Mutating an antibody against a TusA family sulfurtransferase

A cysteine, set in a loop just before a helix begins, is the most distinctive residue of this site. It belongs to a TusA family sulfurtransferase from Haematospirillum, and the binder is an antibody Fv of 239 residues. All the structures and binding outcomes here are computational estimates, and none has been measured.

The target sequence is: MNVYKKDHFIDIAGEVCPFTFVKIKILLDKVERGSTVRVRLSGADSIKNVPASVRSEGHLILSCHPENIGDPYGPHILTIEKQ

The starting heavy and light variable domains are: VH: QVQLPESGPRLVKPSETLSLTCSVSGELISSRSISWTWIRQHPGKGLEWIGNIFGLDLTLYSPSLKTRLTISIDTSKNQFYLRLNSATAADTAVYYCARLLFVYRYPSQFYFIMDVWGQGTTVTVSS VL: DIVMTQSPLSLPVTPGEPASISCRSSQSLLSPFGFSYLDWYLQKPGQSPQLLIYLASNRASGVPDRFSGSGSGTYFTLKISRVEAEDVGVYYCMQNNILRATFGQGTKVEIK

A model of the two together, with the target as the first chain:
Amino acid sequence: MNVYKKDHFIDIAGEVCPFTFVKIKILLDKVERGSTVRVRLSGADSIKNVPASVRSEGHLILSCHPENIGDPYGPHILTIEKQ
Amino acid sequence: QVQLPESGPRLVKPSETLSLTCSVSGELISSRSISWTWIRQHPGKGLEWIGNIFGLDLTLYSPSLKTRLTISIDTSKNQFYLRLNSATAADTAVYYCARLLFVYRYPSQFYFIMDVWGQGTTVTVSS
Amino acid sequence: DIVMTQSPLSLPVTPGEPASISCRSSQSLLSPFGFSYLDWYLQKPGQSPQLLIYLASNRASGVPDRFSGSGSGTYFTLKISRVEAEDVGVYYCMQNNILRATFGQGTKVEIK
Repeated sequence: MNVYKKDHFIDIAGEVCPFTFVKIKILLDKVERGSTVRVRLSGADSIKNVPASVRSEGHLILSCHPENIGDPYGPHILTIEKQ
Repeated sequence: QVQLPESGPRLVKPSETLSLTCSVSGELISSRSISWTWIRQHPGKGLEWIGNIFGLDLTLYSPSLKTRLTISIDTSKNQFYLRLNSATAADTAVYYCARLLFVYRYPSQFYFIMDVWGQGTTVTVSS
Repeated sequence: DIVMTQSPLSLPVTPGEPASISCRSSQSLLSPFGFSYLDWYLQKPGQSPQLLIYLASNRASGVPDRFSGSGSGTYFTLKISRVEAEDVGVYYCMQNNILRATFGQGTKVEIK
């Protein structure tokens, strides 16, 4: 059994910089390599900058898309693979 | 001018809880551009980071202290706290609180510096 | 954990002469953007630590320009171009990756 393939979720849609980055950084430090982490984000700055920050830390961005297809400016789900 | 006096009991018995207060004056403890940290210095030794509190409740602890450590904030008193359970003689040190100031280089890149420190308070853990 | 190693641990100096302190990390502190997560602090006798340099080379507010920091990745240097009597104390390098902070052992600078 591969215990490193667990799914994790955090909702930071109510957070603002810099605590968005701090929360994600803490979660990614705690999960095992190869784990999938899904992050709920809101706001144009977070949607742009959180994936960039995660990528700069060396993790893989699997996807980032609106939670609701009919609301393209609403919350997004960012999916990360911990490296 | 920001000041961070530490206070609390100077003598703690082994196995009891070490409890310290950092009283913040000159700014609101809840300001979004700042966060708070605790550092200690053992007798005749160097500095050791203990933990941070970001925002009001987002904590990060030194791995060696994590199981015994709590850092918390009370915004109504403009104070933050250190609580270290199960004290031993190895916890004897000067304890400092400090301000973490956010330094923003790029929209996706940030850093915190310890730019203001308290005067330090000596805690002795002894029978 | 990242280990920070300073050299020398004791540095006797003559006022007016230059001084140099080195700091080595067990892992690279280099960010993807080309700066390093390395700070320098001074603890003068009987005082709390004070920030001197952040992100390897940036002087903190109020720090005289005789202090300069350099280096990248795993090796860093703090230089004092002309030592003054008030520069005595213990100098610490520190790495800070947001998640953890680690101090070097300290370098005691004193007048000989």

Numbering runs sequentially along each chain, without an antibody scheme. The cysteine is the target's Cys17, and the helix after it presents Pro18, Phe19, Phe21, Val22, Lys23, Lys25, Ile26 and Asp29. A second helical stretch carries Asn49, Ala52, Ser53, Ser56 and Glu57, with Asp45 just ahead of it. At the start, heavy-chain CDR-H2 and light-chain CDR-L3 lie against the first helix, light-chain CDR-L1 meets the second, and heavy-chain CDR-H3 spans both. Each mutant is built on, and compared with, the incumbent, the best design so far.

Heavy-chain Ser108 to Met with heavy-chain Phe112 to Leu is predicted to be neutral. Serine lies against the target's Ala52 and Ser53, its backbone hydrogen-bonded to Ser53; methionine gives up that bond and contacts Asn49 and Ala52. Leucine loses the ring's contact with the target's Pro18, while heavy-chain Phe102 gains Val22, so gains and losses may cancel.

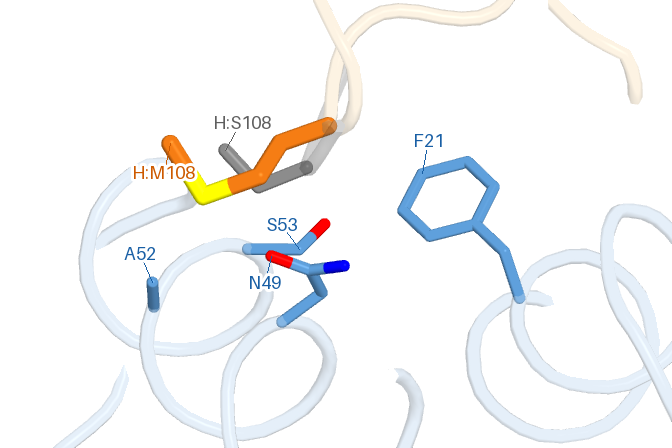
Heavy-chain Ser108 to Met beside Phe21, Asn49, Ala52 and Ser53, with the old side chain gray, the new one orange and the target's residues blue. Only one of the repeated predictions is pictured each time, with dashes for its possible hydrogen bonds; a bond that most other predictions lack is treated as absent in the text.

Combining heavy-chain Gly55 to Leu with heavy-chain Ser108 to Gly is predicted to be deleterious. Leucine improves a marginal contact with the target's Phe19, but glycine loses Ala52 and Ser53 and only grazes Asn49. Neighbouring residues also let go of the target's Val16 and Val22. Either mutation could be responsible.

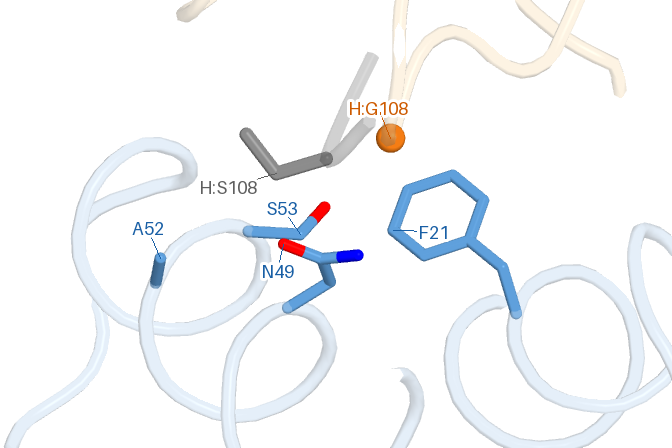
Heavy-chain Ser108 to Gly near the target's Asn49, Ala52 and Ser53.

Heavy-chain Ser108 to Ala, heavy-chain Phe110 to Tyr and light-chain Pro32 to Gly are together predicted to be beneficial. Alanine keeps the backbone hydrogen bond to the target's Ser53 and touches Asn49. Tyrosine keeps Phe21 and exchanges Val22 for Cys17 and Ser53, bridging the two halves of the site. Where proline merely rested against Ser56, glycine makes a hydrogen bond between the backbones, plausibly because it restores a backbone NH and frees the loop. Light-chain Tyr37 and Asn97 add hydrogen bonds to the target's Glu57 and Lys25 respectively. The credit cannot be divided, and all three mutations enter the incumbent.

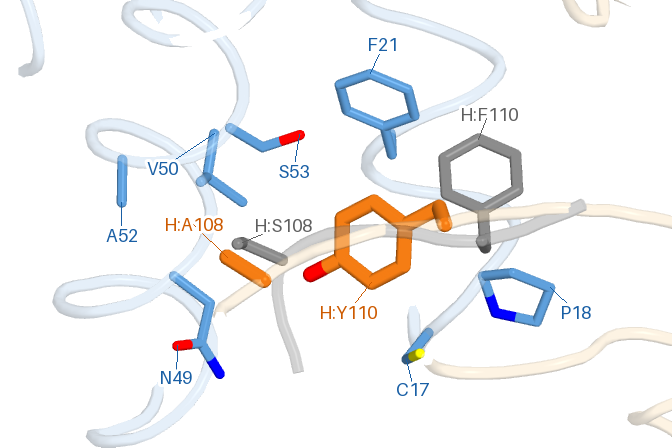
Heavy-chain Phe110 to Tyr and Ser108 to Ala among the target's Cys17, Phe21, Asn49 and Ser53.

A mutant with heavy-chain Ala108 to Tyr and light-chain Asn97 to Tyr is predicted to be deleterious. Tyr108 keeps the target's Asn49 but loses Ser53, and Tyr97 trades a backbone hydrogen bond with Lys25 for glancing contact with Ser56 and Glu57. Light-chain Ile98 comes away from the target's Phe21, Val22 and Lys25, suggesting that added bulk unseats CDR-L3.

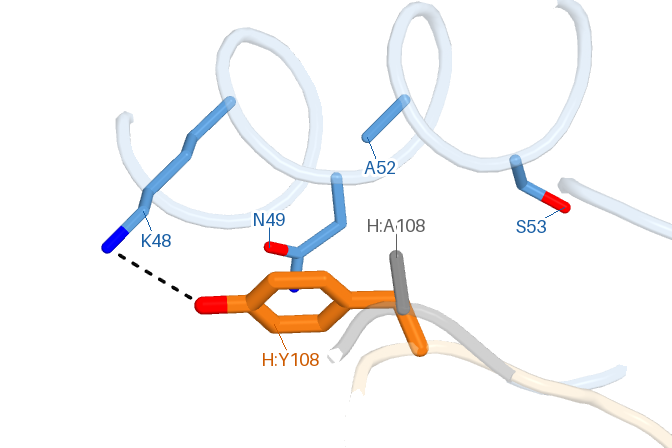
Heavy-chain Ala108 to Tyr beside the target's Lys48, Asn49, Ala52 and Ser53.

For light-chain Ile98 to Val with light-chain Arg100 to Gln, the predicted effect is neutral. The shorter valine holds the target's Val22 and Lys25 but not Phe21, and glutamine gives up arginine's salt bridge with Asp29. That ion pair appears dispensable, perhaps because water competes for it.

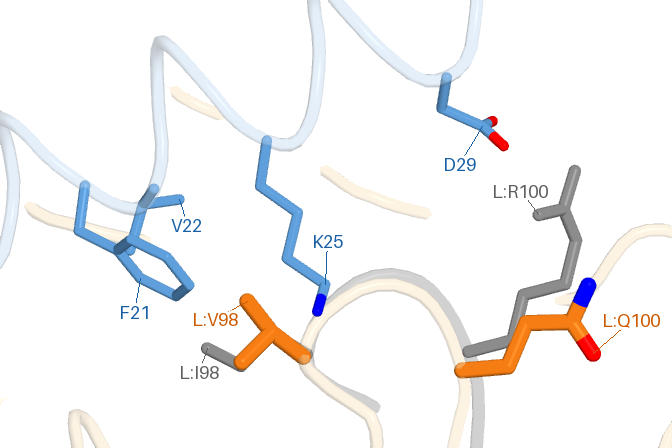
Light-chain Ile98 to Val and Arg100 to Gln with the target's Phe21, Val22, Lys25 and Asp29.

Light-chain Gly32 to Ala plus light-chain Tyr37 to Lys is predicted to be neutral. Alanine preserves the backbone bond to the target's Ser56 and adds a little packing. Lysine turns a hydrogen bond with Glu57 into a salt bridge, but also sits near the target's Lys25, where repulsion may offset the attraction.

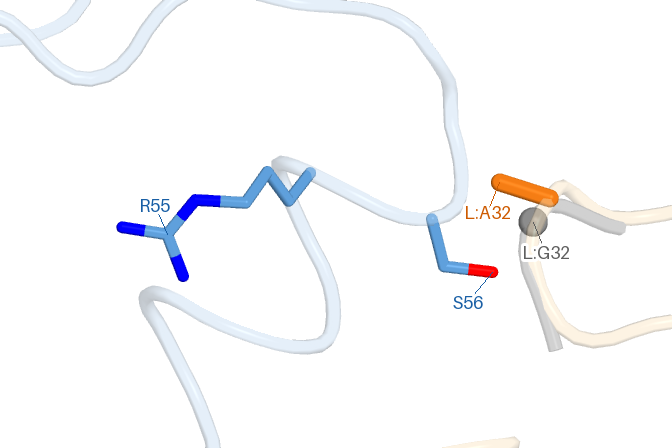
Light-chain Gly32 to Ala next to the target's Arg55 and Ser56.

On its own, light-chain Phe33 to Leu is predicted to be neutral. The ring covers the target's Ala52 and Ser56, whereas leucine reaches only Ser56. Aromaticity seems unnecessary here, though a new hydrogen bond from heavy-chain Tyr104 to the target's Asn49 may compensate.

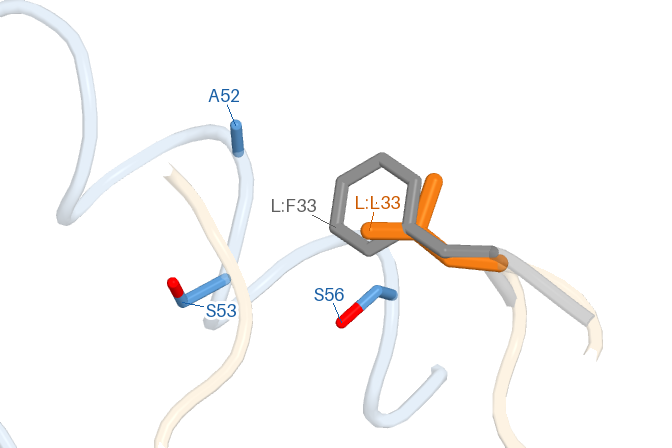
Light-chain Phe33 to Leu over the target's Ala52, Ser53 and Ser56.

Pairing heavy-chain Phe54 to Tyr with light-chain Ser31 to Asn is predicted to be beneficial. Tyrosine covers the target's Phe19 and Val22 just as phenylalanine does, and asparagine, like serine, only skims Ser56, now along with Glu57. Light-chain Phe33 and Tyr37 gain packing against the target's Ser53 and Glu57, while heavy-chain Leu58 loses Ile26. These shifts do not clearly explain the result. Both mutations are carried forward.

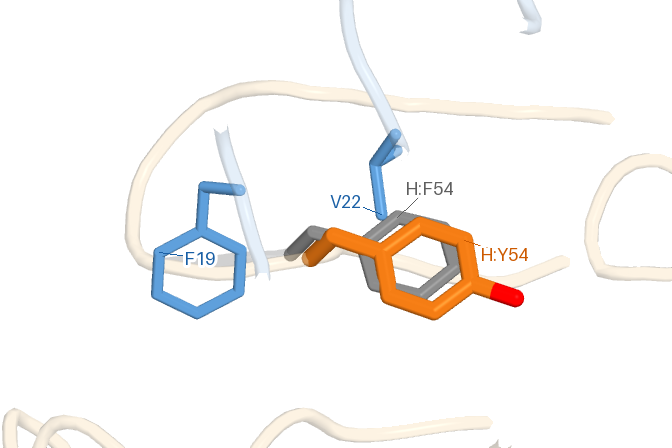
Heavy-chain Phe54 to Tyr against the target's Phe19 and Val22.

Heavy-chain Phe112 to Leu, now with light-chain Phe33 to Ser, is predicted to be deleterious. Leucine loses the target's Pro18 and Val22, and serine keeps only a trace of the ring's spread over Ala52, Ser53 and Ser56. The same leucine was tolerated in an earlier mutant, so the cost may lie in the serine or in shedding both rings at once.

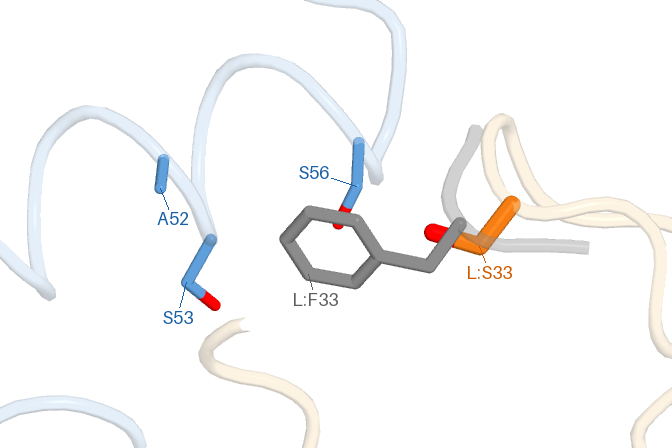
Light-chain Phe33 to Ser over the target's Ala52, Ser53 and Ser56.

Taken alone, light-chain Asn97 to Tyr is predicted to be deleterious. Its backbone hydrogen-bonds to the target's Lys25, which asparagine only brushes in this incumbent. However, light-chain Ile98 loses the target's Phe21, as it did with this tyrosine before, and light-chain Phe33 and Tyr37 lose Ser53 and Glu57. The ring probably disturbs its neighbours.

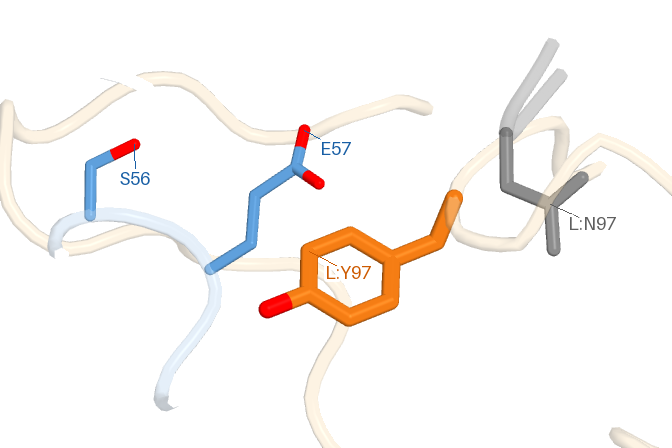
Light-chain Asn97 to Tyr near the target's Ser56 and Glu57.

Light-chain Leu99 to Arg is predicted to be strongly deleterious. Leucine lies across the target's Lys25, Ile26 and Asp29. Arginine gains a salt bridge with Asp29 but abandons Ile26 and puts a positive charge beside Lys25. The nonpolar fit is apparently worth much more than the ion pair.

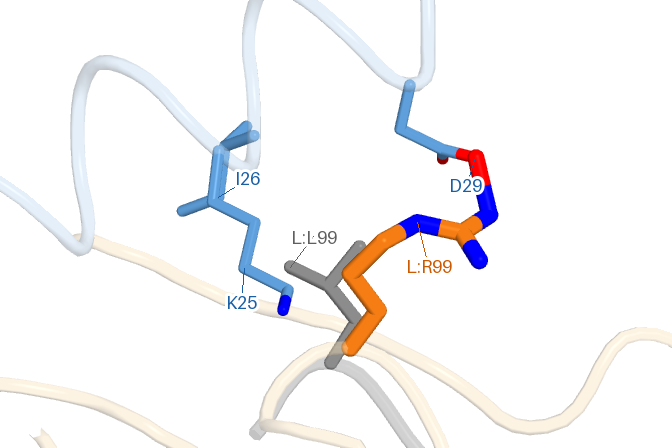
Light-chain Leu99 to Arg beside the target's Lys25, Ile26 and Asp29.

Heavy-chain Tyr104 to Arg is predicted to be beneficial. The tyrosine by now only grazes the target's Asn49, whereas arginine reaches Asp45 and forms a salt bridge. Heavy-chain Pro107 gains a backbone hydrogen bond to the target's Asn49, and heavy-chain Ala108 settles against Ala52 and Ser53, although some packing elsewhere is lost. The new charge displaces little and seems to anchor the loop. This mutant becomes the incumbent.

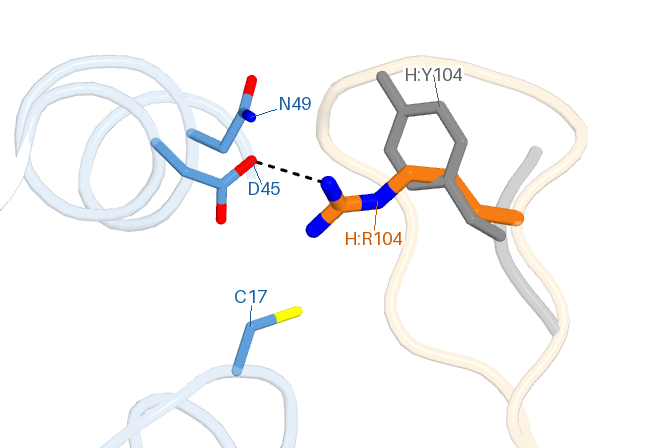
Heavy-chain Tyr104 to Arg with the target's Cys17, Asp45 and Asn49.

The combination of heavy-chain Arg104 to Lys, light-chain Asn58 to Glu and light-chain Asn97 to Ser is predicted to be deleterious. Lysine keeps the charge but not the bridge to the target's Asp45, perhaps lacking arginine's reach. Serine loses the backbone bond to Lys25, which asparagine has regained, and light-chain position 58 stays clear of the target throughout. Heavy-chain Tyr110 also loses the target's Asn49 and Val50.

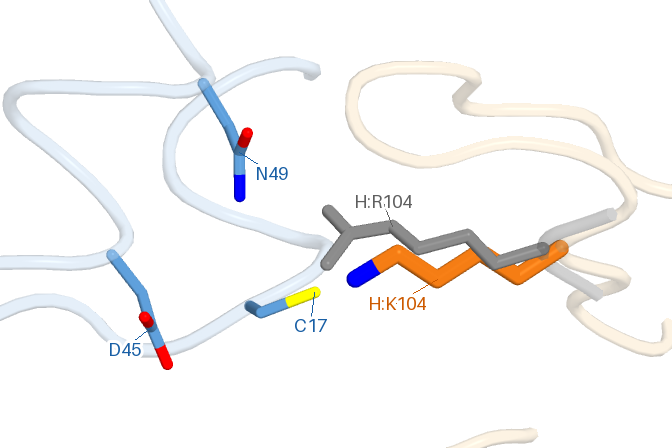
Heavy-chain Arg104 to Lys with the target's Cys17, Asp45 and Asn49.

With light-chain Asn31 to His, the predicted outcome is neutral. Asparagine skims the target's Ser56 and histidine rests against Glu57, an exchange that seems to matter little at this edge of the interface.

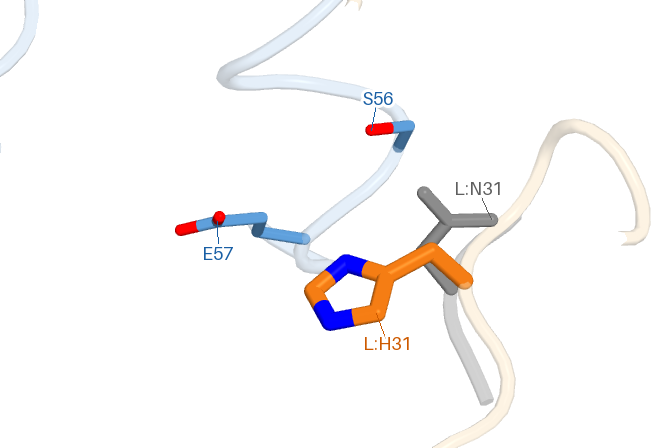
Light-chain Asn31 to His near the target's Ser56 and Glu57.

Heavy-chain Leu58 to Pro, heavy-chain Tyr110 to Gly and light-chain Tyr37 to Phe are jointly predicted to be deleterious. Proline keeps the target's Lys23 and adds Ile26, while phenylalanine drops a faint contact with Glu57. Glycine vacates everything the tyrosine now covers: the target's Pro18, Phe21, Asn49, Val50 and Ser53. The backbone bonds to Asn49 and Lys25 go too. The missing ring is the likeliest cause, though it is not isolated.

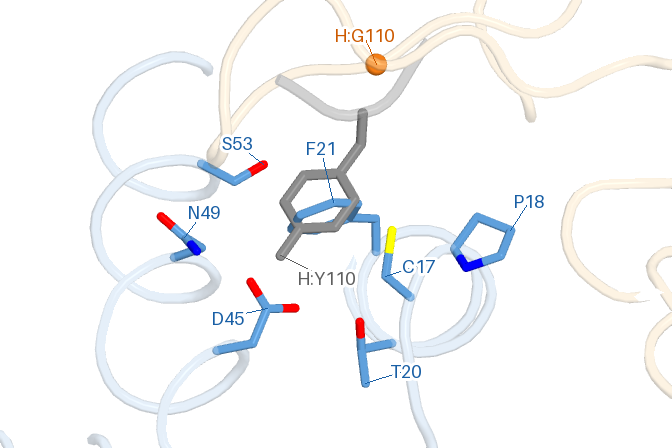
Heavy-chain Tyr110 to Gly among the target's Pro18, Phe21, Asn49 and Ser53.

Heavy-chain Leu60 to Asn, heavy-chain Tyr110 to Phe and light-chain Asn97 to Leu make a mutant predicted to be deleterious. Asn60 still meets the target's Ile26, but with a polar group, and Leu97 loses the bond to Lys25. Phenylalanine shifts to Phe21, Val22 and Lys25, leaving the second helix much as in the starting design. The hydroxyl may therefore help position the ring, although the other mutations could contribute.

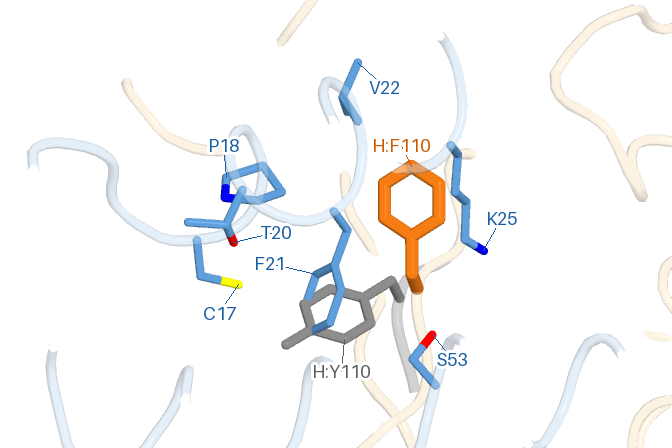
Heavy-chain Tyr110 to Phe among the target's Phe21, Val22, Lys25 and Ser53.

Together, heavy-chain Leu58 to Lys, heavy-chain Tyr110 to Glu and light-chain Phe33 to Met are predicted to be strongly deleterious. Lysine keeps contact with the target's Lys23, now as a like charge, and methionine loses Ala52 and only grazes Ser56. Glutamate touches Phe21 and hydrogen-bonds to Ser53 but gives up Pro18, Asn49 and Val50. A carboxylate in this largely nonpolar space is probably costly, though all three mutations are suspect.

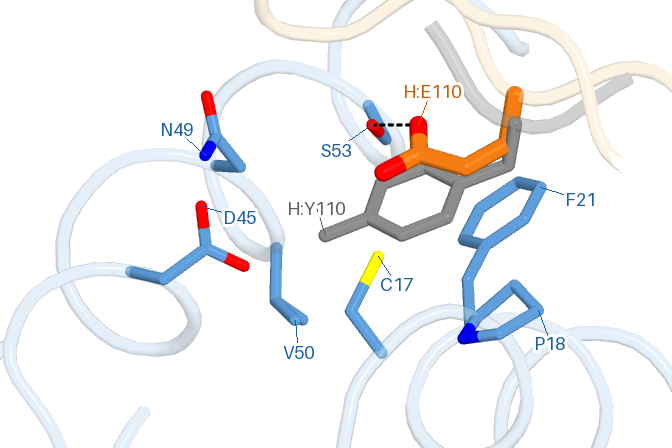
Heavy-chain Tyr110 to Glu among the target's Pro18, Phe21, Val50 and Ser53.

Heavy-chain Arg32 to Lys, heavy-chain Arg104 to Ile and light-chain Asn31 to Glu are collectively predicted to be deleterious. Lysine leaves the target's Val16 for slight contact with Pro18 and Phe19, and glutamate hovers near Ser56 and the like-charged Glu57. Isoleucine cannot pair with Asp45, and, as with lysine at that position, heavy-chain Tyr110 loses the target's Asn49 and Val50. This again suggests that the arginine steadies CDR-H3.

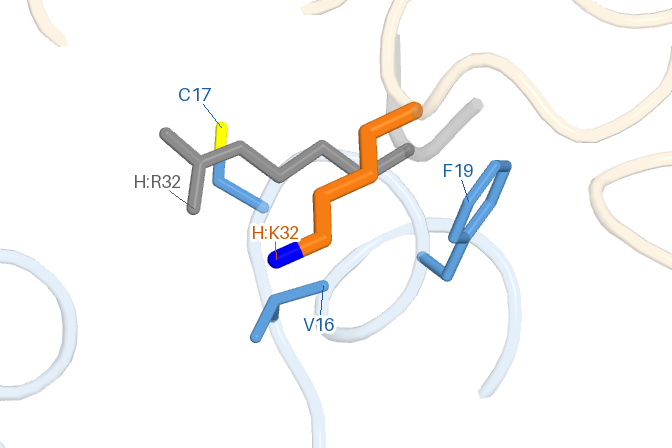
Heavy-chain Arg32 to Lys near the target's Val16, Cys17 and Phe19.

The best design overall carries heavy-chain Phe54 to Tyr, Tyr104 to Arg, Ser108 to Ala and Phe110 to Tyr, with light-chain Ser31 to Asn and Pro32 to Gly. It is predicted to bind far better than the start, with a confidently modelled interface.

Its sequence is: VH: QVQLPESGPRLVKPSETLSLTCSVSGELISSRSISWTWIRQHPGKGLEWIGNIYGLDLTLYSPSLKTRLTISIDTSKNQFYLRLNSATAADTAVYYCARLLFVRRYPAQYYFIMDVWGQGTTVTVSS VL: DIVMTQSPLSLPVTPGEPASISCRSSQSLLNGFGFSYLDWYLQKPGQSPQLLIYLASNRASGVPDRFSGSGSGTYFTLKISRVEAEDVGVYYCMQNNILRATFGQGTKVEIK

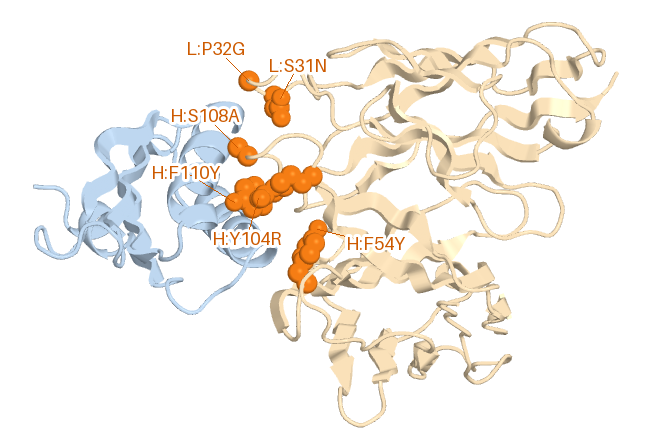
The final complex, with the target pale blue, the binder pale orange and the side chains that differ from the start as orange spheres.

The predictions favor nonpolar cover along the target's first helix: heavy-chain Phe102 and Phe112 at Pro18, heavy-chain Tyr54 over Phe19 and Val22, a small branched side chain at light-chain 98, and light-chain Leu99 against Ile26. They favor tyrosine at heavy-chain 110, spanning the two helices, and arginine at heavy-chain 104 for the target's Asp45, the only gain traced to a single mutation. Along the second helix they favor close backbone approach, with alanine at heavy-chain 108 and glycine or alanine at light-chain 32, beside phenylalanine or leucine at light-chain 33.

They disfavor arginine at light-chain 99 and tyrosine at light-chain 97, and, on the weaker evidence of combined mutants, replacing heavy-chain Tyr110 or Arg104. Salt bridges to the target's Asp29 and Glu57 bring no evident predicted gain and are not worth the loss of a well-seated nonpolar side chain.